Shaping a nanobody against an XRE family transcriptional regulator

The target, an XRE family transcriptional regulator or possibly one domain of it, has this sequence: MEDVAAIGAGIRRARKDAGITQRTLADLTGTSPRTIHAIETGTGNPSLATVVAAANAVGLHLRTADD

The starting binder is a nanobody of 121 residues: EVQLVESGGRLVRTGGSLRLSCAASGDIFSIVEMGWFRQAPGKEREVVAEIIVVNGATWHADFVKGRFTISRDNAKNTVYLQMNSLKPEDTAVYYCAAEEYSDDNYQYKHWGQGTQVTVSS

Modelled complex:
């Protein structure tokens, strides 16, 4: 799904801008580096709560948008 | 080892278009992400666009959104940057970069030598 991939790519860029590793983000969000990698590449089936937590940890806030 | 070779940079007029290419060779199966960066004289290198190899997901910086598009040809291991509506402030050396999977890394490891883009008034 295109939105899933775009959200993942956005989280990945924000993490790099914050200067933290996938391991550190996993620690901050209570998950594994493998789960963070899956979120960032739009693979696997992470829970919405986990995706939101990862986004928030790197300073992003997910919103629904019209169009 | 991974080698990246950029090409396509040249002088273009404001409003013009240009396509940059970056061919990857060597131990490329470990690459999970590629991107384009640029550095203008006296400025820090900044990310322009990125692409995730496995699913083709892209990210573009706000300053190029709607004007530049990153894409990849998996068969040729080549990443492109299509640059439209060029402005003088886009003048810079453009670098291709690639990253291997690592849960300990937040910066790209592999870089090309750059290609100069100059946009005249």
């Amino acid at each position: 799904m295109e939105d899933v991939a775009a959200i993942g790519a956005g989280i990945r860029r924000a993490r790099k801008d914050a200067g933290i590793t996938q391991r550190t983000l996993a620690d901050l969000t209570g998950t594994s580096p493998r789960t963070i990698h899956a979120i960032e590449t739009g693979t696997g089936n992470p829970s919405l709560a986990t995706v939101v937590a990862a986004a928030n940890a790197v300073g992003l806030h997910l919103r629904t948008a019209d169009d | 080892e991974v080698q990246l070779v950029e090409s396509g940079g040249r002088l273009v007029r404001t409003g013009g278009s240009l396509r940059l290419s970056c061919a990857a060779s060597g131990d490329i199966f470990s690459i999970v992400e590629m991107g384009w960066f640029r550095q203008a004289p006296g400025k820090e290198r900044e990310v322009v666009a990125e692409i995730i190899v496995v699913n083709g997901a892209t990210w573009h910086a706000d300053f190029v959104k709607g004007r530049f598009t990153i894409s990849r040809d998996n068969a040729k291991n080549t990443v492109y940057l299509q640059m439209n509506s060029l402005k003088p402030e886009d003048t810079a050396v453009y670098y291709c970069a690639a990253e291997e999977y690592s849960d300990d890394n937040y910066q790209y490891k592999h870089w090309g030598q750059g290609t100069q883009v100059t946009v005249s008034s």

The site is mostly helical and rich in positive charge. Target Arg12, Arg13 and Lys16 form a basic patch, met by the nanobody's Glu33 in CDR1, Glu50 in CDR2 and Glu99 in CDR3. CDR2 also lies against target Thr41, while CDR3 reaches the target loop from Gly19 to Thr21, along with Arg23, Pro33 and His37. Residues are numbered sequentially along each chain, without an antibody numbering scheme. The structures are computed, and every effect on binding is a model's prediction rather than a measurement.

1. What does Tyr101Arg/Asp104Tyr do in CDR3? The variant scores far below the starting design. Binder Tyr101 rests against target His37 at the start, and binder Asp104 forms a salt bridge with target Arg23. The variant cannot be placed reliably, so its contacts are unknown. Adding a positive charge while removing a negative one plausibly suits this basic surface poorly.

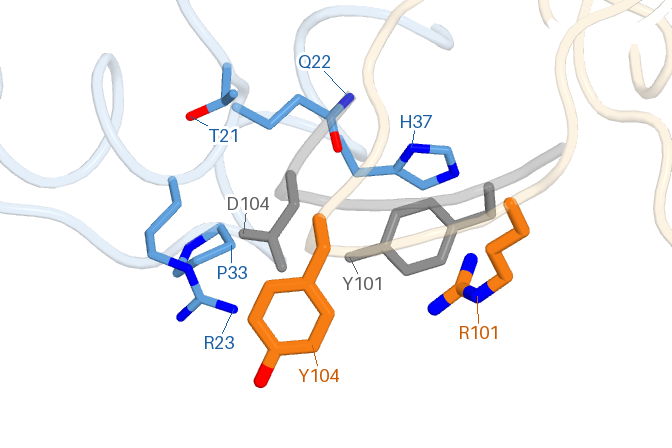
Tyr101Arg/Asp104Tyr is laid onto the earlier pose near target Arg23, Pro33 and His37, with old side chains in gray, new ones in orange and target residues in blue. Dashes in these pictures mark polar contacts in a single prediction; the text follows the consensus of the predictions, so the two can differ.

2. How does Ile52Glu/Glu99Arg fare? It is predicted to bind much more weakly than the start, with no dependable pose. Binder Ile52 in CDR2 gives target Thr41 a hydrophobic neighbor, and binder Glu99 pairs with target Arg12 and Lys16. A glutamate at 52 could be costly to bury, and an arginine at 99 would face like charges, so either may be responsible.

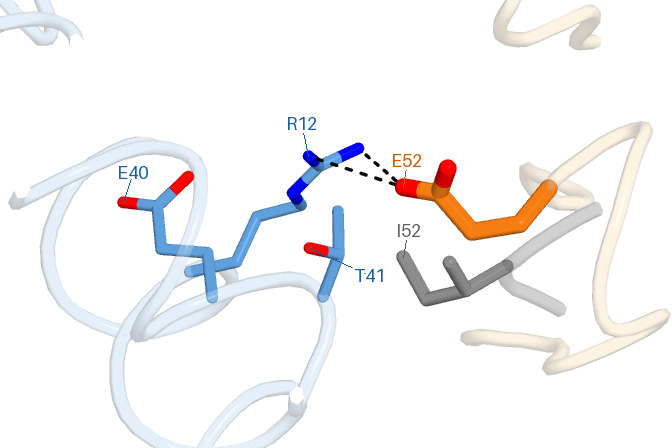
Ile52Glu is shown beside target Arg12, Glu40 and Thr41.

3. What happens with Ser102Glu/Asn105Glu/Tyr106Arg? This CDR3 variant scores below the start. Beforehand, binder Ser102 grazes target Gln22, binder Asn105 makes a backbone hydrogen bond to target Arg15, and binder Tyr106 lies across target Lys16, Gly19 and Ile20. The new arrangement is uncertain. An arginine next to target Lys16 might be repelled, but its effect cannot be separated from the other substitutions.

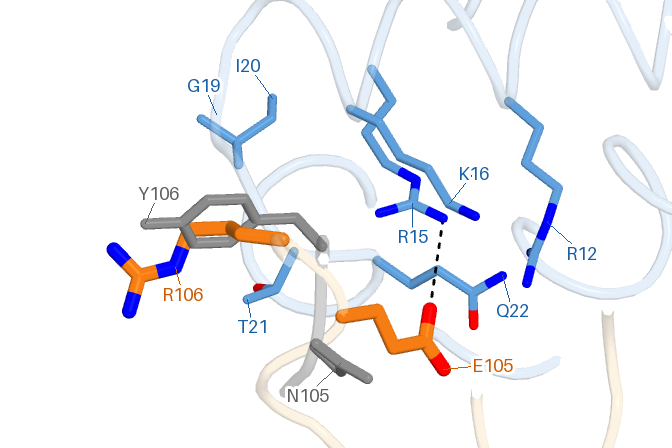
Tyr106Arg and Asn105Glu appear with target Arg15, Lys16 and the stretch from Gly19 to Gln22.

4. Where does Glu33Asp/Ile52Trp/Trp59Asn land? Far below the starting design, which remains the running best. Binder Glu33 forms salt bridges with target Arg12 and Lys16, while binder Ile52 and Trp59 in CDR2 sit against target Thr41 and Arg13, respectively. No trustworthy pose emerges for the variant. A shorter acid, crowding at 52 and a missing aromatic ring at 59 are all possible causes.

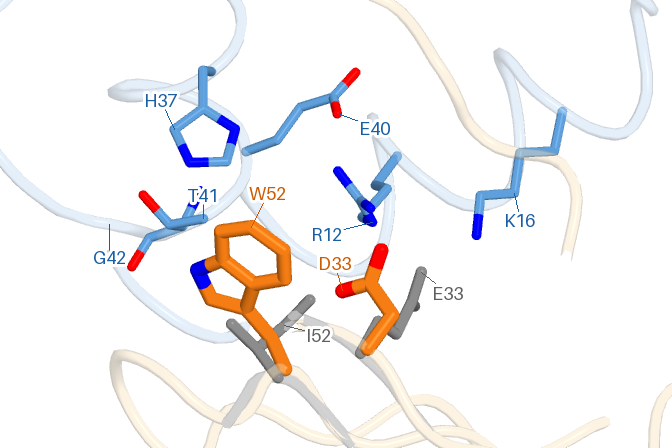
Ile52Trp and Glu33Asp are overlaid on the earlier pose, with target Arg12, Lys16, His37 and Thr41.

5. What comes of Glu99Asp/Asn105Thr? The pair is predicted to bind more tightly and becomes the running best. Binder Asp99 keeps the salt bridges to target Arg12 and Lys16 with a shorter side chain. Binder Thr105 gives up the backbone hydrogen bond and only brushes target Arg15 and Thr21. Aspartate may have less flexibility to lose on binding, but these contacts do not explain the gain, and this round cannot assign it to either substitution.

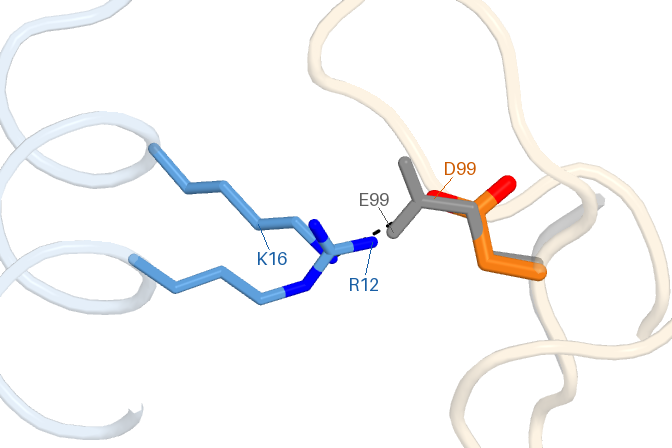
Glu99Asp is shown with target Arg12 and Lys16.

6. What does Asp103Asn do on its own? It scores below the running best. Binder Asp103, in CDR3, nestles against target Arg23 and Pro33, holding the arginine through both a salt bridge and a hydrogen bond between backbones. Asparagine keeps the packing and the backbone bond, and adds contact with target Thr21 and Gln22, but the salt bridge becomes a hydrogen bond. Since the side chains are similar in shape, charge is the likely difference. Neighboring binder Asp104 regains its starting salt bridge to target Arg23, apparently without making up the loss.

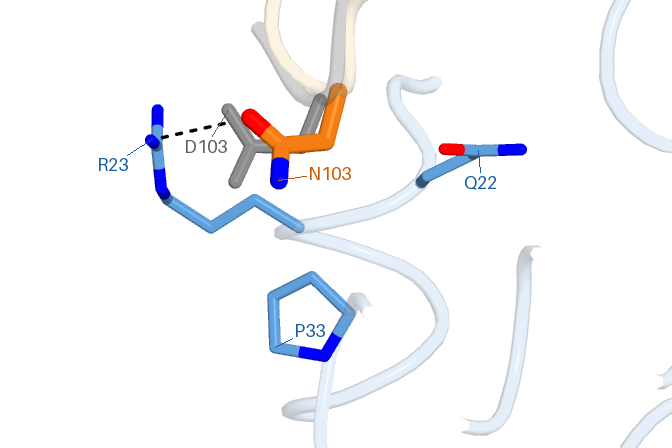
Asp103Asn sits among target Gln22, Arg23 and Pro33.

7. How about Tyr101Ser/Asp103Gln? Predicted binding is much weaker than for the running best, and the model cannot settle on a pose. Serine removes the ring that meets target His37, and glutamine removes the charge that pairs with target Arg23. The second loss echoes round 6, though the share due to each is unknown.

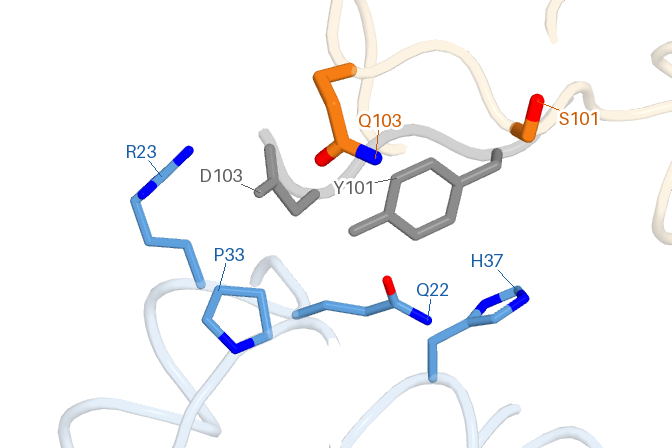
Asp103Gln and Tyr101Ser are placed on the earlier pose, near target Gln22, Arg23, Pro33 and His37.

8. What is the effect of Ile52Gly/Asn55Ser in CDR2? The design falls far below the running best. Both original residues engage target Thr41, binder Ile52 through packing and binder Asn55 through a hydrogen bond to its backbone. The variant's contacts cannot be read with confidence, but glycine has no side chain to offer, and serine may be too short to make that bond.

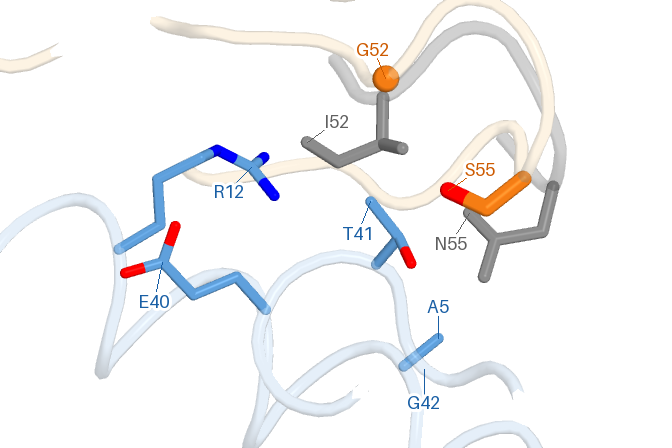
Asn55Ser and Ile52Gly are drawn with target Ala5, Arg12, Glu40, Thr41 and Gly42.

9. How does the design respond to Trp59Met/Thr105Leu? It is expected to bind far more weakly than the running best, and its placement is unreliable. Binder Trp59 lies against target Arg13, whereas binder Thr105 has only glancing contact with target Arg15 and Thr21. Tryptophan's broad ring is a good partner for arginine, so its loss is a reasonable suspect, although the larger leucine could also disturb CDR3.

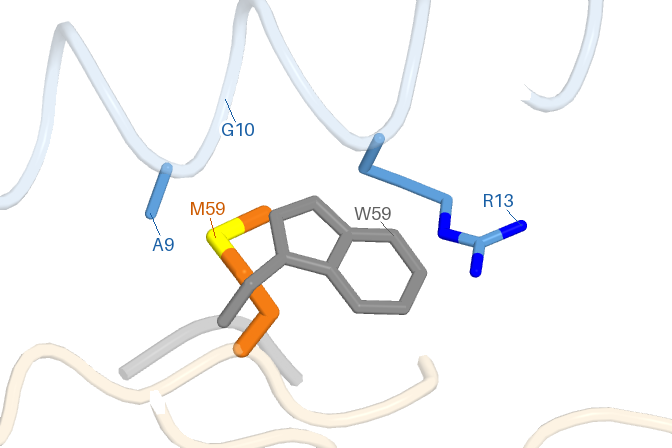
Trp59Met appears next to target Ala9, Gly10 and Arg13.

10. What follows from Asp104Pro? This single substitution scores far below the running best. There, binder Asp104 only skims target Thr21, so there is little direct contact to lose, yet the variant has no convincing pose. Proline restricts the backbone and removes its amide hydrogen, which may distort the loop right beside binder Asp103.

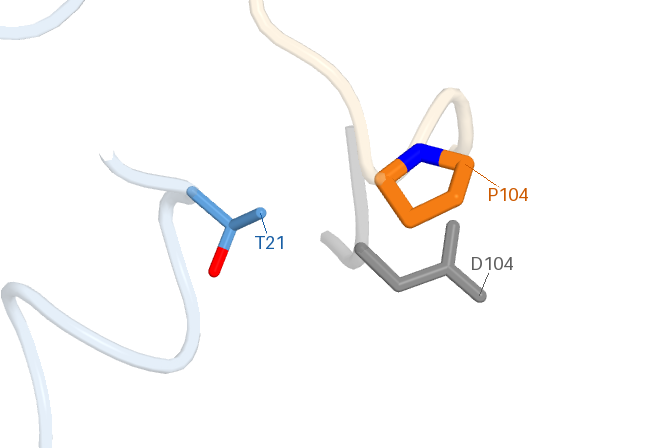
Asp104Pro is shown with target Thr21.

11. Where does Asp99Glu/Asp104Tyr leave the design? It is predicted to bind more weakly than the running best. Binder Tyr104 trades a faint contact with target Thr21 for packing and a hydrogen bond with target Arg23. Binder Glu99 keeps the salt bridge to target Lys16 but loses the one to Arg12, and binder Glu50 also pairs with that lysine. The rearrangement at the basic patch may outweigh the tyrosine's new contacts.

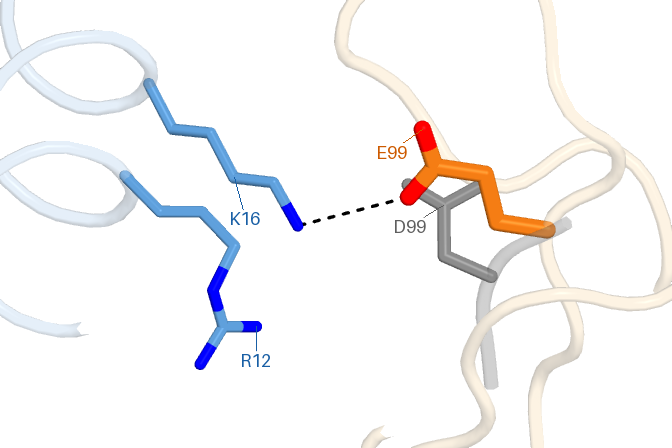
Asp99Glu is drawn beside target Arg12 and Lys16.

12. What does Ser102Asp/Asp104Tyr/Tyr106Val bring? It scores above the running best, and all three substitutions are carried forward. Binder Asp102, like the serine, hardly reaches target Gln22. Binder Tyr104 again lies against target Arg23 and hydrogen bonds to it. Binder Val106 keeps the old tyrosine's contacts with target Lys16, Gly19 and Ile20 and adds Thr21. The extra packing may help, and the new acid replaces the charge lost at 104, but the gain belongs to the set.

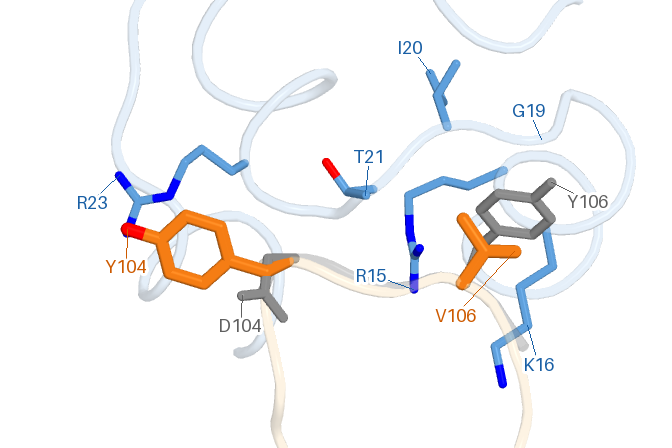
Tyr106Val and Asp104Tyr appear with target Lys16, Gly19, Ile20, Thr21 and Arg23.

13. How does Asp103Leu compare? Its modelled binding is weaker than that of the new running best. Leucine keeps the backbone bond with target Arg23 and the contact with Pro33, and gains a backbone hydrogen bond to target Thr21. The salt bridge and packing with Arg23 disappear, as does binder Tyr104's hydrogen bond to it. Hydrophobic bulk seems a poor exchange for charge here.

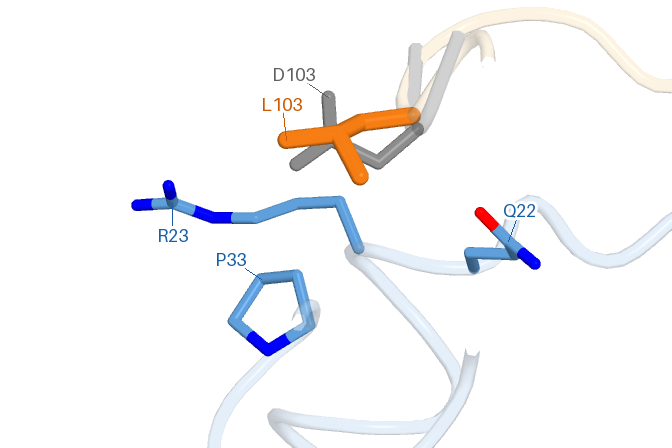
Asp103Leu is shown among target Gln22, Arg23 and Pro33.

14. What about Thr58Ala in CDR2? It scores below the running best. Threonine and alanine both make only marginal contact with target Ala9, so the interface does not explain the result. Threonine might help support the strand carrying binder Ala57 and Trp59, but that is conjecture.

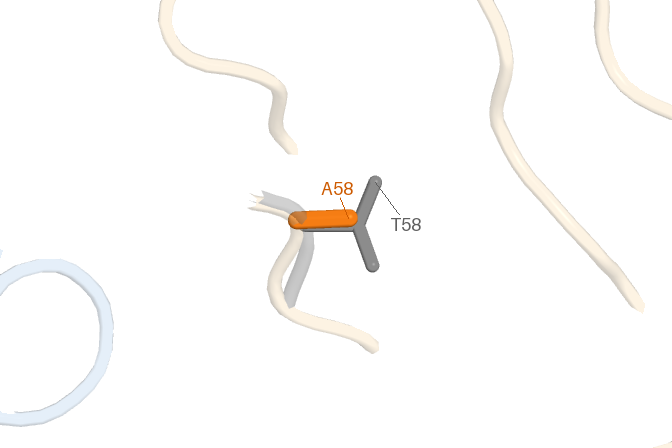
Thr58Ala is shown alone, with no target residue close enough to draw.

15. What does Thr58Ser/Asp103Gly do? It is predicted to bind much more weakly than the running best. Binder Ser58 still just grazes target Ala9. Binder Gly103 makes backbone hydrogen bonds to target Thr21 and Arg23, but loses the salt bridge and the packing against Arg23 and Pro33. Contacts appear elsewhere, from binder Glu50 to target Arg13 and Lys16 and from binder Tyr101 to target Gln22, without rescuing the design. The missing side chain at 103 is a likely cause, though round 14 suggests that position 58 could contribute.

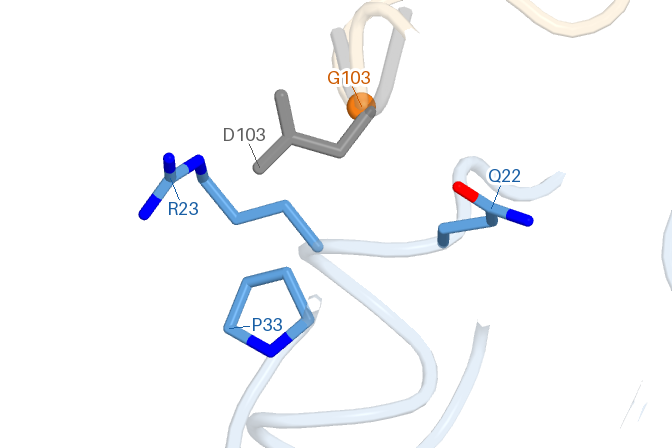
Asp103Gly is drawn with target Gln22, Arg23 and Pro33.

16. How does Asp103Glu fare? It scores above the running best and takes its place. Glutamate preserves the salt bridge and backbone bond with target Arg23 and the packing against Arg23 and Pro33, while adding backbone hydrogen bonds with target Thr21 and Gln22. The longer acid may let the backbone settle along the target without giving up the charge pair. Binder Tyr104 loses its hydrogen bond to target Arg23, which suggests that bond is dispensable.

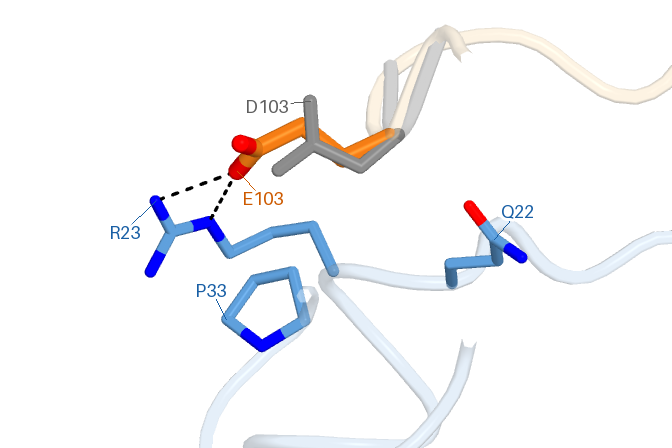
Asp103Glu appears beside target Gln22, Arg23 and Pro33.

17. What does Asp99Glu do by itself? The variant is predicted to bind more weakly than the running best, so Asp99 stays. Both acids form salt bridges with target Arg12 and Lys16 here, so the bridge lost in round 11 cannot be a general explanation. Binder Val106 loses contact with target Lys16, which gains a salt bridge to binder Glu50, and binder Ile52 picks up target Ala9 and Arg12. This round isolates a preference for aspartate, perhaps through how it positions the lysine, though the mixed contacts leave the cause open.

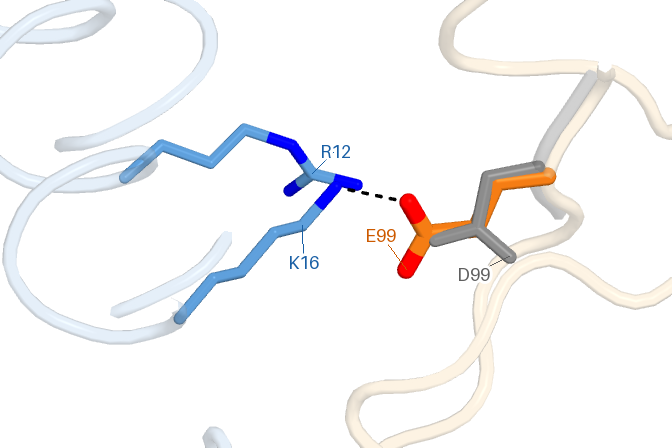
Asp99Glu is shown with target Arg12 and Lys16.

The best design overall comes from round 16 and scores far above the start. It carries Glu99Asp/Ser102Asp/Asp103Glu/Asp104Tyr/Asn105Thr/Tyr106Val, all in CDR3, and its interface is predicted with confidence.

Its sequence is: EVQLVESGGRLVRTGGSLRLSCAASGDIFSIVEMGWFRQAPGKEREVVAEIIVVNGATWHADFVKGRFTISRDNAKNTVYLQMNSLKPEDTAVYYCAADEYDEYTVQYKHWGQGTQVTVSS

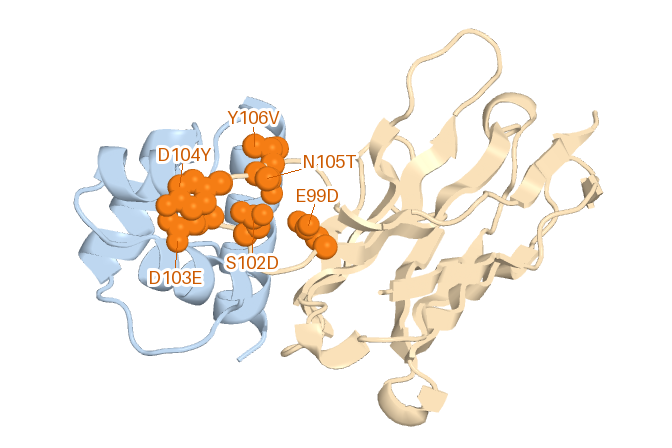
The whole final complex shows the target in pale blue and the binder in pale orange, with side chains that differ from the start as orange spheres.

For this target, the predictions favor acids of a suitable length facing the basic side chains. The clearest case is binder position 103, opposite target Arg23, where glutamate scores above aspartate and every variant with a neutral residue falls behind. At binder position 99, opposite target Arg12 and Lys16, the shorter aspartate is preferred. Binder Glu33 and Glu50 complete the modelled charge pairing, though neither is tested alone.

Around these charges, the favored design keeps aromatic rings at binder 59 and 101, against target Arg13 and His37, with hydrophobic Ile52 and hydrogen-bonding Asn55 of the binder beside target Thr41. Binder Tyr104 covers target Arg23, and compact binder Val106 fits against target Lys16 and the Gly19 to Thr21 loop. Support for these choices comes from combined substitutions, so it is less certain.

The predictions argue against neutralizing binder position 103, putting proline at 104 or trimming Thr58 to alanine. They also disfavor the combinations that bring arginine into CDR3 or replace Ile52, Trp59 or Tyr101 in the binder. Several variants gain contacts and still score lower, so a new contact is worth weighing against the charge pairing and packing it displaces.